The target was a HIT domain-containing protein from Variovorax.

Target sequence: MPGCPLCEAAGGRLLFDGPSFRLIHATEAGFPAFYRVVWRDHAREFTDLTPGDRVLCMEAVAALEETLREHLAPTKVNVAALGNAVPHLHWHVIARFDWDSHFPAPVWAPAQRGVPAQRLQAVQALLPAAEAQMAARLAALRGRARLSRRPRPPASHVRSRRRRSLRSPALGPDLGTPEALAARSAGRGAVRRRGPGAACHAA

Starting minibinder sequence: GVDLDPWSVNGKYNFALVMPRDAEPDKEKLESLGAKISLFRDKKGLWVVGTALTKDREEAEEIALRALEEVSQ

The two are predicted to dock like this:
Amino acid sequence: MPGCPLCEAAGGRLLFDGPSFRLIHATEAGFPAFYRVVWRDHAREFTDLTPGDRVLCMEAVAALEETLREHLAPTKVNVAALGNAVPHLHWHVIARFDWDSHFPAPVWAPAQRGVPAQRLQAVQALLPAAEAQMAARLAALRGRARLSRRPRPPASHVRSRRRRSLRSPALGPDLGTPEALAARSAGRGAVRRRGPGAACHAA
Amino acid sequence: GVDLDPWSVNGKYNFALVMPRDAEPDKEKLESLGAKISLFRDKKGLWVVGTALTKDREEAEEIALRALEEVSQ
């Protein structure tokens, strides 16, 4: 879509680039663990996706939240899709801490306090490992079952096919959600409080 | 282990597989193949996540194959 910043660019630091969506890190002062799942095609609304693609999108969001919880032990994870400024489907996934500059308010509200540099640095030190695991969990998702059939990446000698034949990757049952209980605690709705930071919104 | 479809980011080739949770792959041996390796253990298993150091796609794919063979033994 011409003029859409998420169609025309990655929108942040690229961590995973898949056939249906990508993972980016957004640079937001005071929020070192601010991620977005950006849908590849220009879809304006969540219900513009097929039911299968909605499930895939939410599985990607869940993989990010699960990883943030395991690596960062945040007070909460925020999950939201807004899109007023950039109407290209993207989900924010943000680790929140009770010491962050906005807690308990949304990140788009006015700041309430300064943030201790030591706490930011401690979180930043954990990100490389968390980001590697996020990308791996996203790679484990099966996203191709409903797309036009195309050959799997041939990787030559890589035996990445769990050929269950056909169809979807062998994400298999043994890759089931290791923390199914963790997933049940996630907030999911679009959140009300929208801050004025439209630029933050886009990136 | 279950191997995953590879992916590329910024021209770097990445690969992964999930082994049983009690597996103990030799990280140094895997890295000697030409990759940076990260190991993570969760309820699904032990994740071996690699990024090939070379930018040559065919060479990177061979590194991933050799890593998968090493841990599948």
């Amino acid at each position: 879509m011409p003029g859409c910043p998420l169609c025309e660019a990655a929108g942040g630091r690229l961590l995973f680039d898949g056939p249906s969506f990508r993972l980016i890190h957004a640079t937001e002062a005071g929020f070192p663990a601010f991620y977005r799942v950006v849908w590849r095609d220009h879809a304006r609304e969540f219900t513009d996706l097929t039911p299968g693609d909605r499930v895939l999108c939410m599985e990607a969001v869940a993989a990010l939240e699960e990883t943030l919880r395991e690596h960062l032990a945040p007070t909460k994870v925020n999950v939201a899709a807004l899109g007023n400024a950039v109407p290209h489907l993207h989900w924010h996934v943000i680790a929140r801490f009770d010491w962050d500059s906005h807690f308990p308010a949304p990140v788009w509200a006015p700041a309430q306090r300064g943030v201790p540099a030591q706490r930011l640095q401690a979180v930043q030190a954990l990100l490389p490992a968390a980001e590697a695991q996020m990308a791996a969990r996203l790679a484990a998702l099966r996203g191709r079952a409903r797309l036009s059939r195309r050959p799997r990446p041939p990787a030559s000698h890589v035996r990445s096919r769990r050929r269950r034949s056909l169809r979807s990757p062998a994400l298999g049952p043994d890759l089931g959600t290791p923390e199914a209980l963790a997933a049940r605690s996630a907030g999911r709705g679009a959140v009300r409080r929208r801050g004025p930071g439209a630029a933050c919104h886009a990136a | 282990g279950v191997d995953l479809d590879p992916w590329s980011v910024n021209g770097k080739y990445n690969f992964a597989l999930v082994m049983p949770r009690d597996a103990e792959p030799d990280k140094e041996k895997l890295e000697s193949l030409g990759a940076k390796i990260s190991l993570f253990r969760d309820k699904k298993g032990l994740w071996v996540v690699g990024t090939a150091l070379t930018k040559d796609r065919e060479e990177a794919e061979e590194i991933a194959l050799r890593a998968l063979e090493e841990v599948s033994q």

All structures and effects on binding described here were computed, and none was measured.

The first step changed L to T at position 65, in the binder's second helix, where the leucine had no steady contact with the target. The mutation was predicted to strengthen binding, and the variant became the incumbent, the best design so far and the base for the next step. The binder adopted a different pose, but T65 made no steady contact either, so the contacts did not explain the gain.

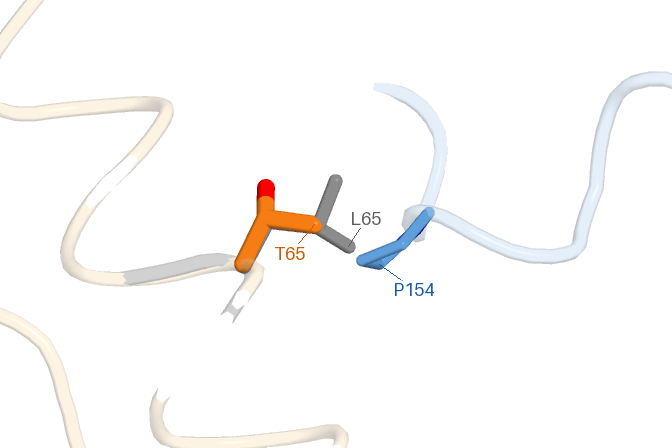
L to T at position 65 with target P154, showing the old side chain in gray, the new one in orange and the target in blue. The close-ups each come from a single predicted structure, whose polar contacts are dashed; the discussion ignores those that don't recur across predictions.

Next came V to P at position 9, in the first strand, where the valine rested against target L14 and L15. This was expected to hurt badly, and V9 stayed. The variant could not be placed reliably on the target. Proline lacks a backbone NH and fits poorly in most strands, so it may have distorted this part of the binding surface.

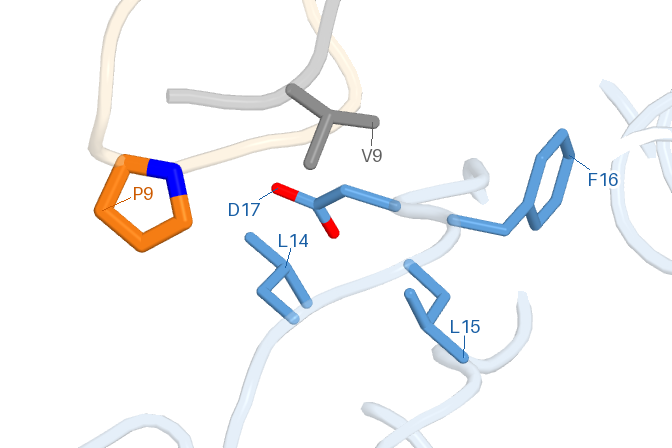
V to P at position 9, with target L14, L15, F16 and D17.

G to K at position 45 replaced a loop residue with no lasting target contact. Predicted binding weakened sharply, and the mutation was dropped. No dependable pose emerged. Glycine allows backbone angles that other residues resist, and the loop between the third and fourth strands may have needed that freedom.

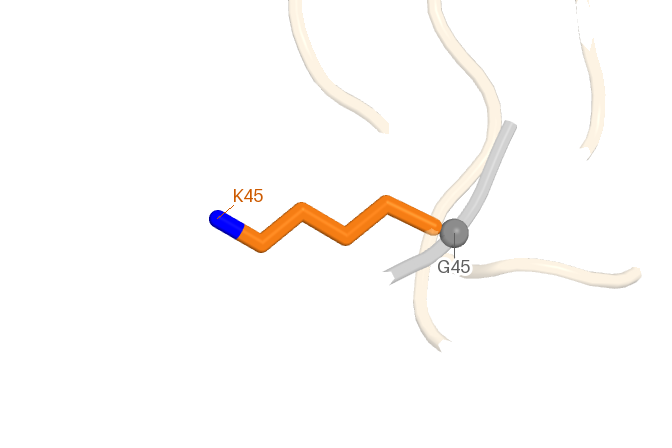
G to K at position 45, with no target residue near enough to show.

In the third strand, S to Y at position 38 replaced a serine that only grazed target A132. The mutation was expected to help and joined the incumbent. Y38 lay against target P128, A129 and A132, while the pose shifted and binder F40 lost its contact with target A136. The small side chains on this stretch of target helix probably left room for a broad ring to cover surface that serine could not reach.

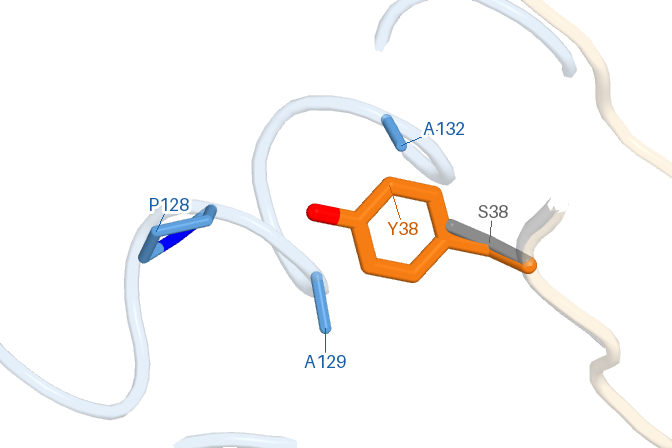
S to Y at position 38, with target P128, A129 and A132.

D to N at position 42 altered a loop residue that formed a salt bridge with target R137. Binding was predicted to be much weaker, so D42 was retained. The variant had no reliable pose. Asparagine is about the size of aspartate but neutral, which suggested that the charge facing the arginine mattered.

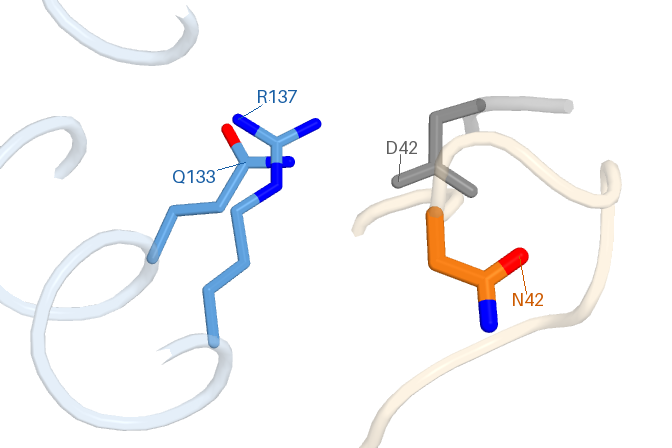
D to N at position 42, with target Q133 and R137.

The following step tried P to F at position 6, where the first-strand proline leaned on target R150. It was expected to hurt considerably and was not kept. In a shifted pose, F6 merely brushed target R144 and A145. Binder L4 traded target A140 for L147, and binder Y38 lost target P128. The larger ring apparently disturbed existing packing while adding little of its own.

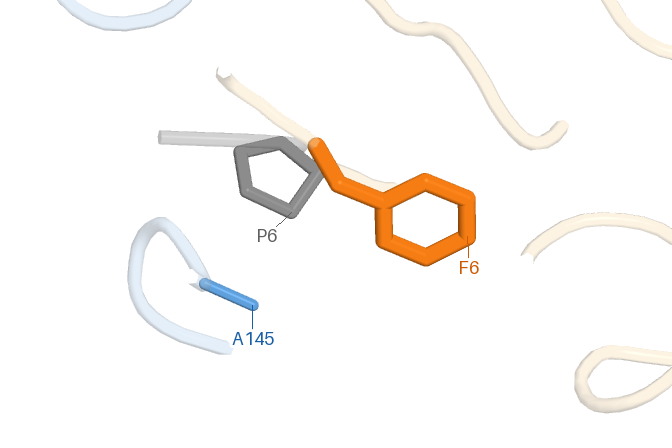
P to F at position 6, with target A145.

Two mutations then came together: P to I at position 6, again replacing the contact with target R150, and R to M at position 57, a second-helix site with no steady target partner. The pair was predicted to weaken binding greatly and was discarded. No trustworthy pose was found. Losing the proline was a plausible cause, given the previous step, but its effect could not be separated from that of M57.

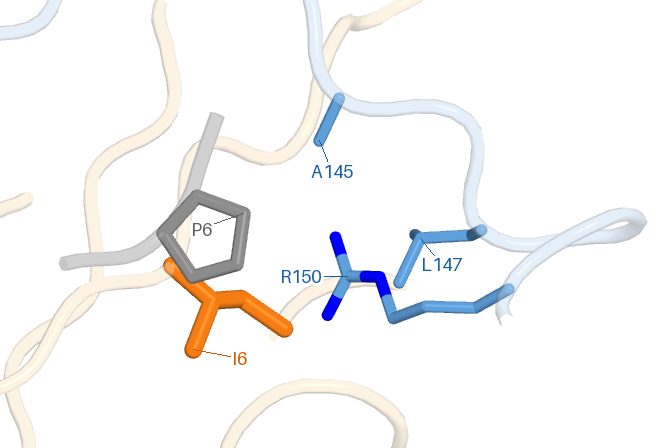
P to I at position 6, with target A145, L147 and R150.

D to V at position 3 was paired with V to Y at position 49. D3, in the first strand, made no regular target contact, while V49, in the fourth, sat against target A136. Together they were expected to hurt a great deal, and the incumbent stood. Y49 reached target A132 and A136 in a different pose, and V3 found no steady partner. Tyrosine may have been too bulky to preserve the earlier fit against the helix, although neither mutation was tested alone.

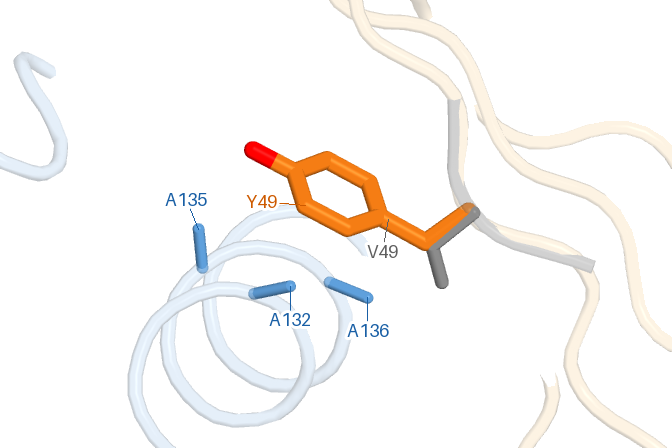
V to Y at position 49, with target A132, A135 and A136.

Another step combined F to M at position 40 with E to N at position 58. F40, in the third strand, packed against target Q133, and E58, in the second helix, had no consistent contact. The prediction was for far weaker binding, so both were left behind. The binder's placement became uncertain. A flexible methionine may have replaced the flat ring poorly, or asparagine may have destabilized the helix.

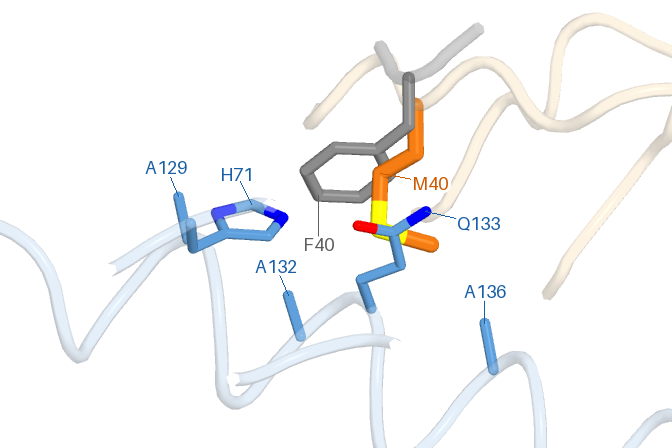
F to M at position 40, with target H71, A129, A132, Q133 and A136.

E to I at position 61 changed a second-helix residue that lightly touched target P153 and P154. It was expected to hurt, and E61 remained. The binder took a different pose, in which I61 had no steady target contact. The loss of such faint contacts offered little explanation.

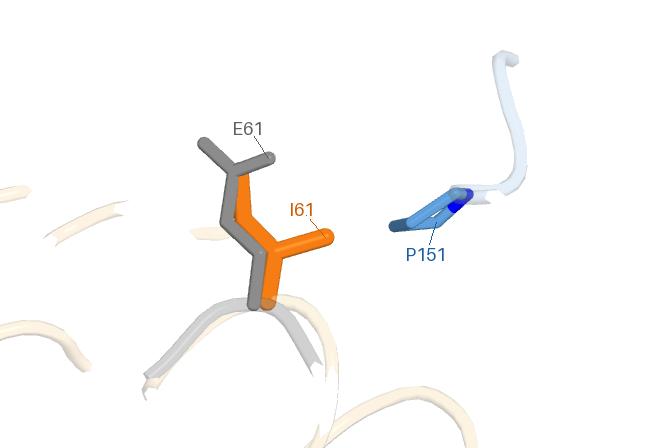
E to I at position 61, with target P151.

K to P at position 43 replaced a loop lysine in marginal contact with target E66. A large weakening of binding was predicted, and the incumbent was unchanged. The pose differed, and P43 made no lasting contact. Proline may have constrained the loop that presented the neighboring binder D42 to target R137.

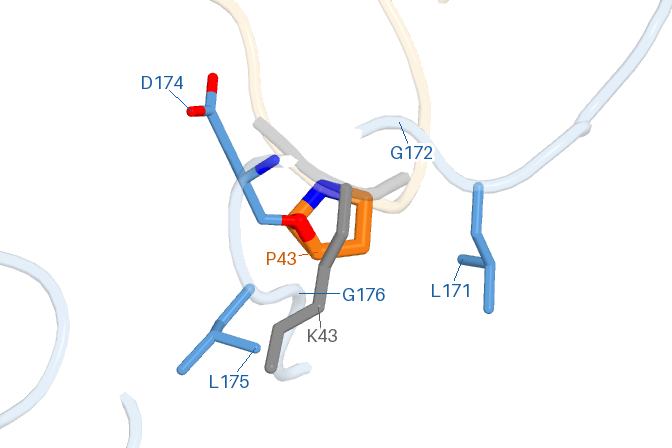
K to P at position 43, with target L171, G172, D174, L175 and G176.

The next step made D to A at position 3 and N to Q at position 10. D3 had no steady partner, whereas N10, in a loop, hydrogen-bonded to the backbone of target L14. The pair was predicted to strengthen binding, and both were carried forward. A3 still made no steady contact, Q10 only skimmed target L14, and a shift in pose brought binder K44 near the similarly charged target R144. These contacts did not account for the gain, and neither mutation could be credited alone.

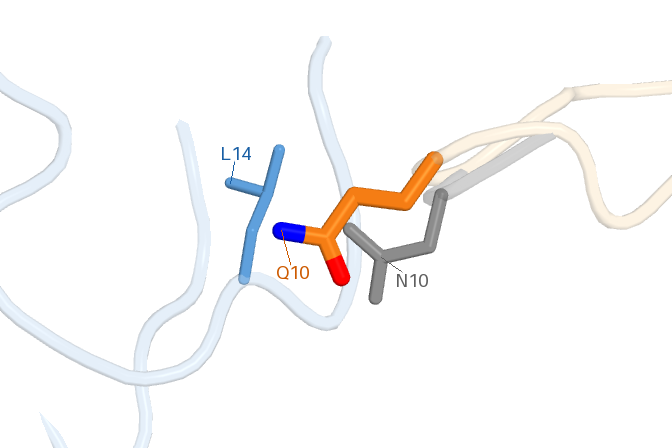
N to Q at position 10, with target L14.

W to F at position 7 and F to I at position 40 altered two aromatic residues at once. W7, in the first strand, lay against target F16, A135, A136 and A139, and F40 by then contacted target H71, A129, A132 and Q133. The combination was expected to hurt severely and was set aside. It gave no convincing pose. Shrinking both side chains probably removed too much nonpolar packing, though the share of each was unknown.

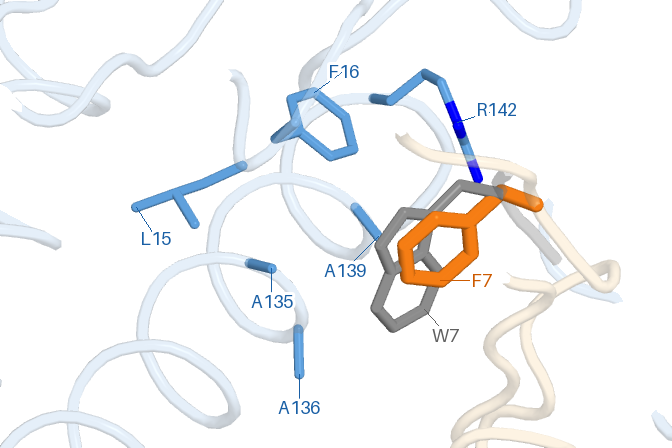
W to F at position 7, with target L15, F16, A135, A136, A139 and R142.

Y to F at position 38 was tried with F to L at position 40. Y38 covered target P128, A129 and A132, and F40 met target H71, A129, A132 and Q133. Predicted binding was essentially unchanged, and the incumbent kept Y38 and F40. F38 preserved the tyrosine's contacts, suggesting that the ring mattered more than the hydroxyl. L40 held only target A132 and Q133, which seemed sufficient in this combination.

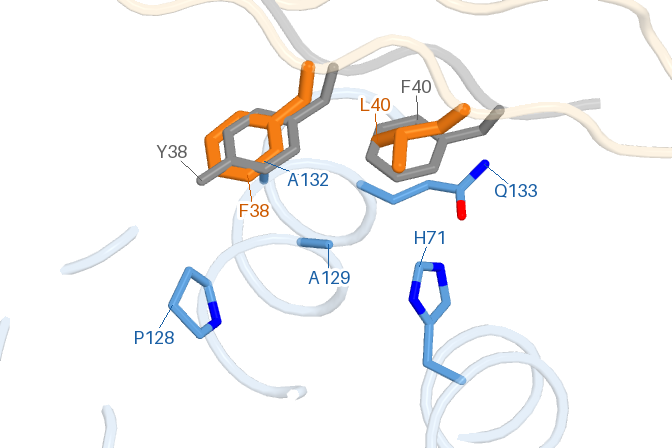
Y to F at position 38 and F to L at position 40, with target H71, P128, A129, A132 and Q133.

T to L at position 65 restored the starting residue at a helix site that still lacked steady target contact. This was predicted to weaken binding markedly, so T65 stayed. No reliable pose remained. The result agreed with the first step and hinted at an indirect effect on the binder's fold or orientation, but the contacts gave no reason for it.

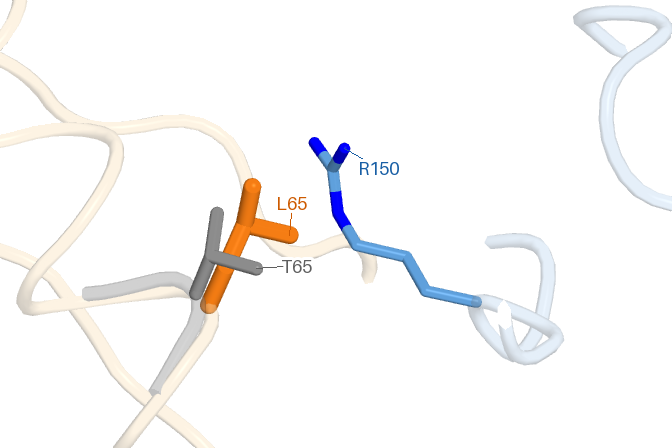
T to L at position 65, with target R150.

D to G at position 42 returned to the aspartate paired with target R137. The mutation was expected to hurt and was not adopted. G42 had no steady contact, and as the pose shifted, binder W47 lost its packing against target R137 and binder K44 moved away from target R144. As with asparagine, the missing salt bridge was the likely cost, although that did not explain why glycine was penalized less.

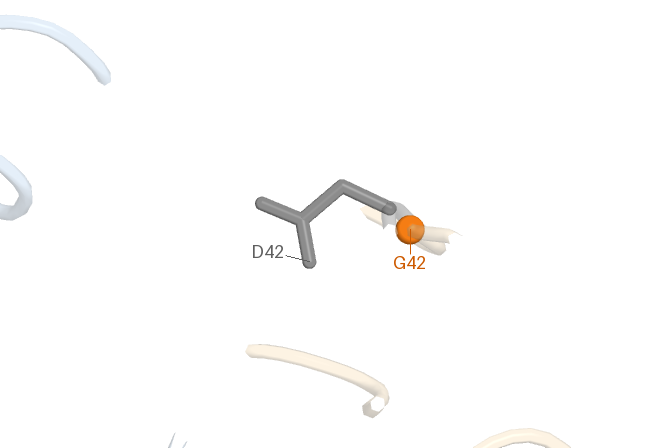
D to G at position 42, with no target residue near enough to show.

D to Y at position 5 came with P to A at position 20. D5, in the first strand, made a backbone hydrogen bond to target R142, and P20, in a loop, had no regular target contact. The pair was expected to help, and both entered the incumbent. Y5 spread across target A139, A140, G143, R144 and A145, while A20 made no steady contact.

As the pose shifted, binder V2 and L4 formed backbone-to-backbone hydrogen bonds with target S148 and R146, respectively, and L4 packed against R146 instead of A140. Binder P6 lost a backbone hydrogen bond to target R142, and binder K44 no longer sat near the like charge of target R144. The ring's fit over small residues and the new backbone pairing plausibly explained the gain, but a contribution from A20 could not be excluded.

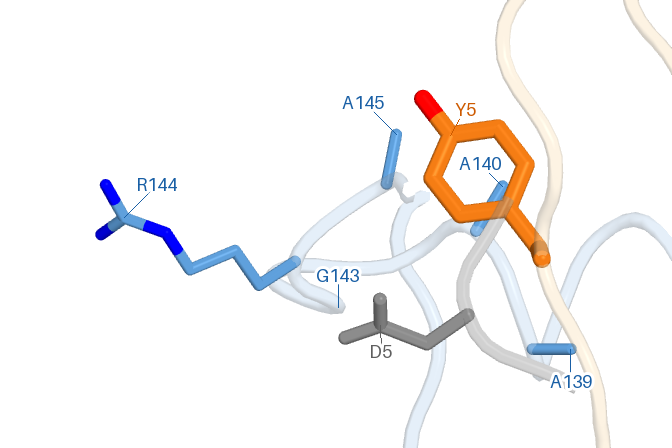
D to Y at position 5, with target A139, A140, G143, R144 and A145.

That incumbent was the best design overall, with a confidently modelled interface and much stronger predicted binding than the start. It carried D to A at position 3, D to Y at position 5, N to Q at position 10, P to A at position 20, S to Y at position 38 and L to T at position 65.

Final sequence: GVALYPWSVQGKYNFALVMARDAEPDKEKLESLGAKIYLFRDKKGLWVVGTALTKDREEAEEIATRALEEVSQ

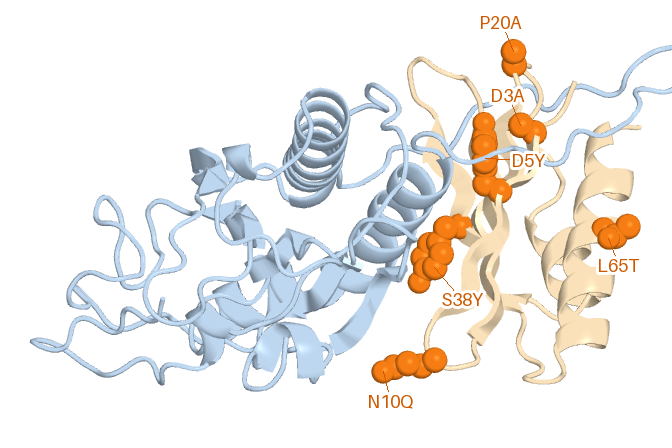
The whole final complex, with the target in pale blue, the binder in pale orange and side chains that differ from the start as orange spheres.

Overall, the predictions favored a binder whose strands laid large, mostly aromatic side chains along the alanine-rich target helix from P128 to A140. A ring at position 38 covered one end, W7 and W47 packed around target A136, and Y5 reached the far end and the following loop. Position 40 suited phenylalanine, with leucine tolerated alongside F38. Compact valines served at position 49, against the helix, and at position 9, against target L14 and L15. The favored polar contacts were a negative charge at position 42 facing target R137 and backbone pairing of binder V2 and L4 with the target loop, where binder L68 and S72 also met target S148.

The predictions disfavored removing the charge at position 42, placing proline at position 9 or 43, and the replacements tried for binder P6, G45 and E61. On evidence from paired mutations only, they also argued against shrinking W7 and F40 together or enlarging V49. They preferred threonine to leucine at position 65, even though neither made steady contact with the target.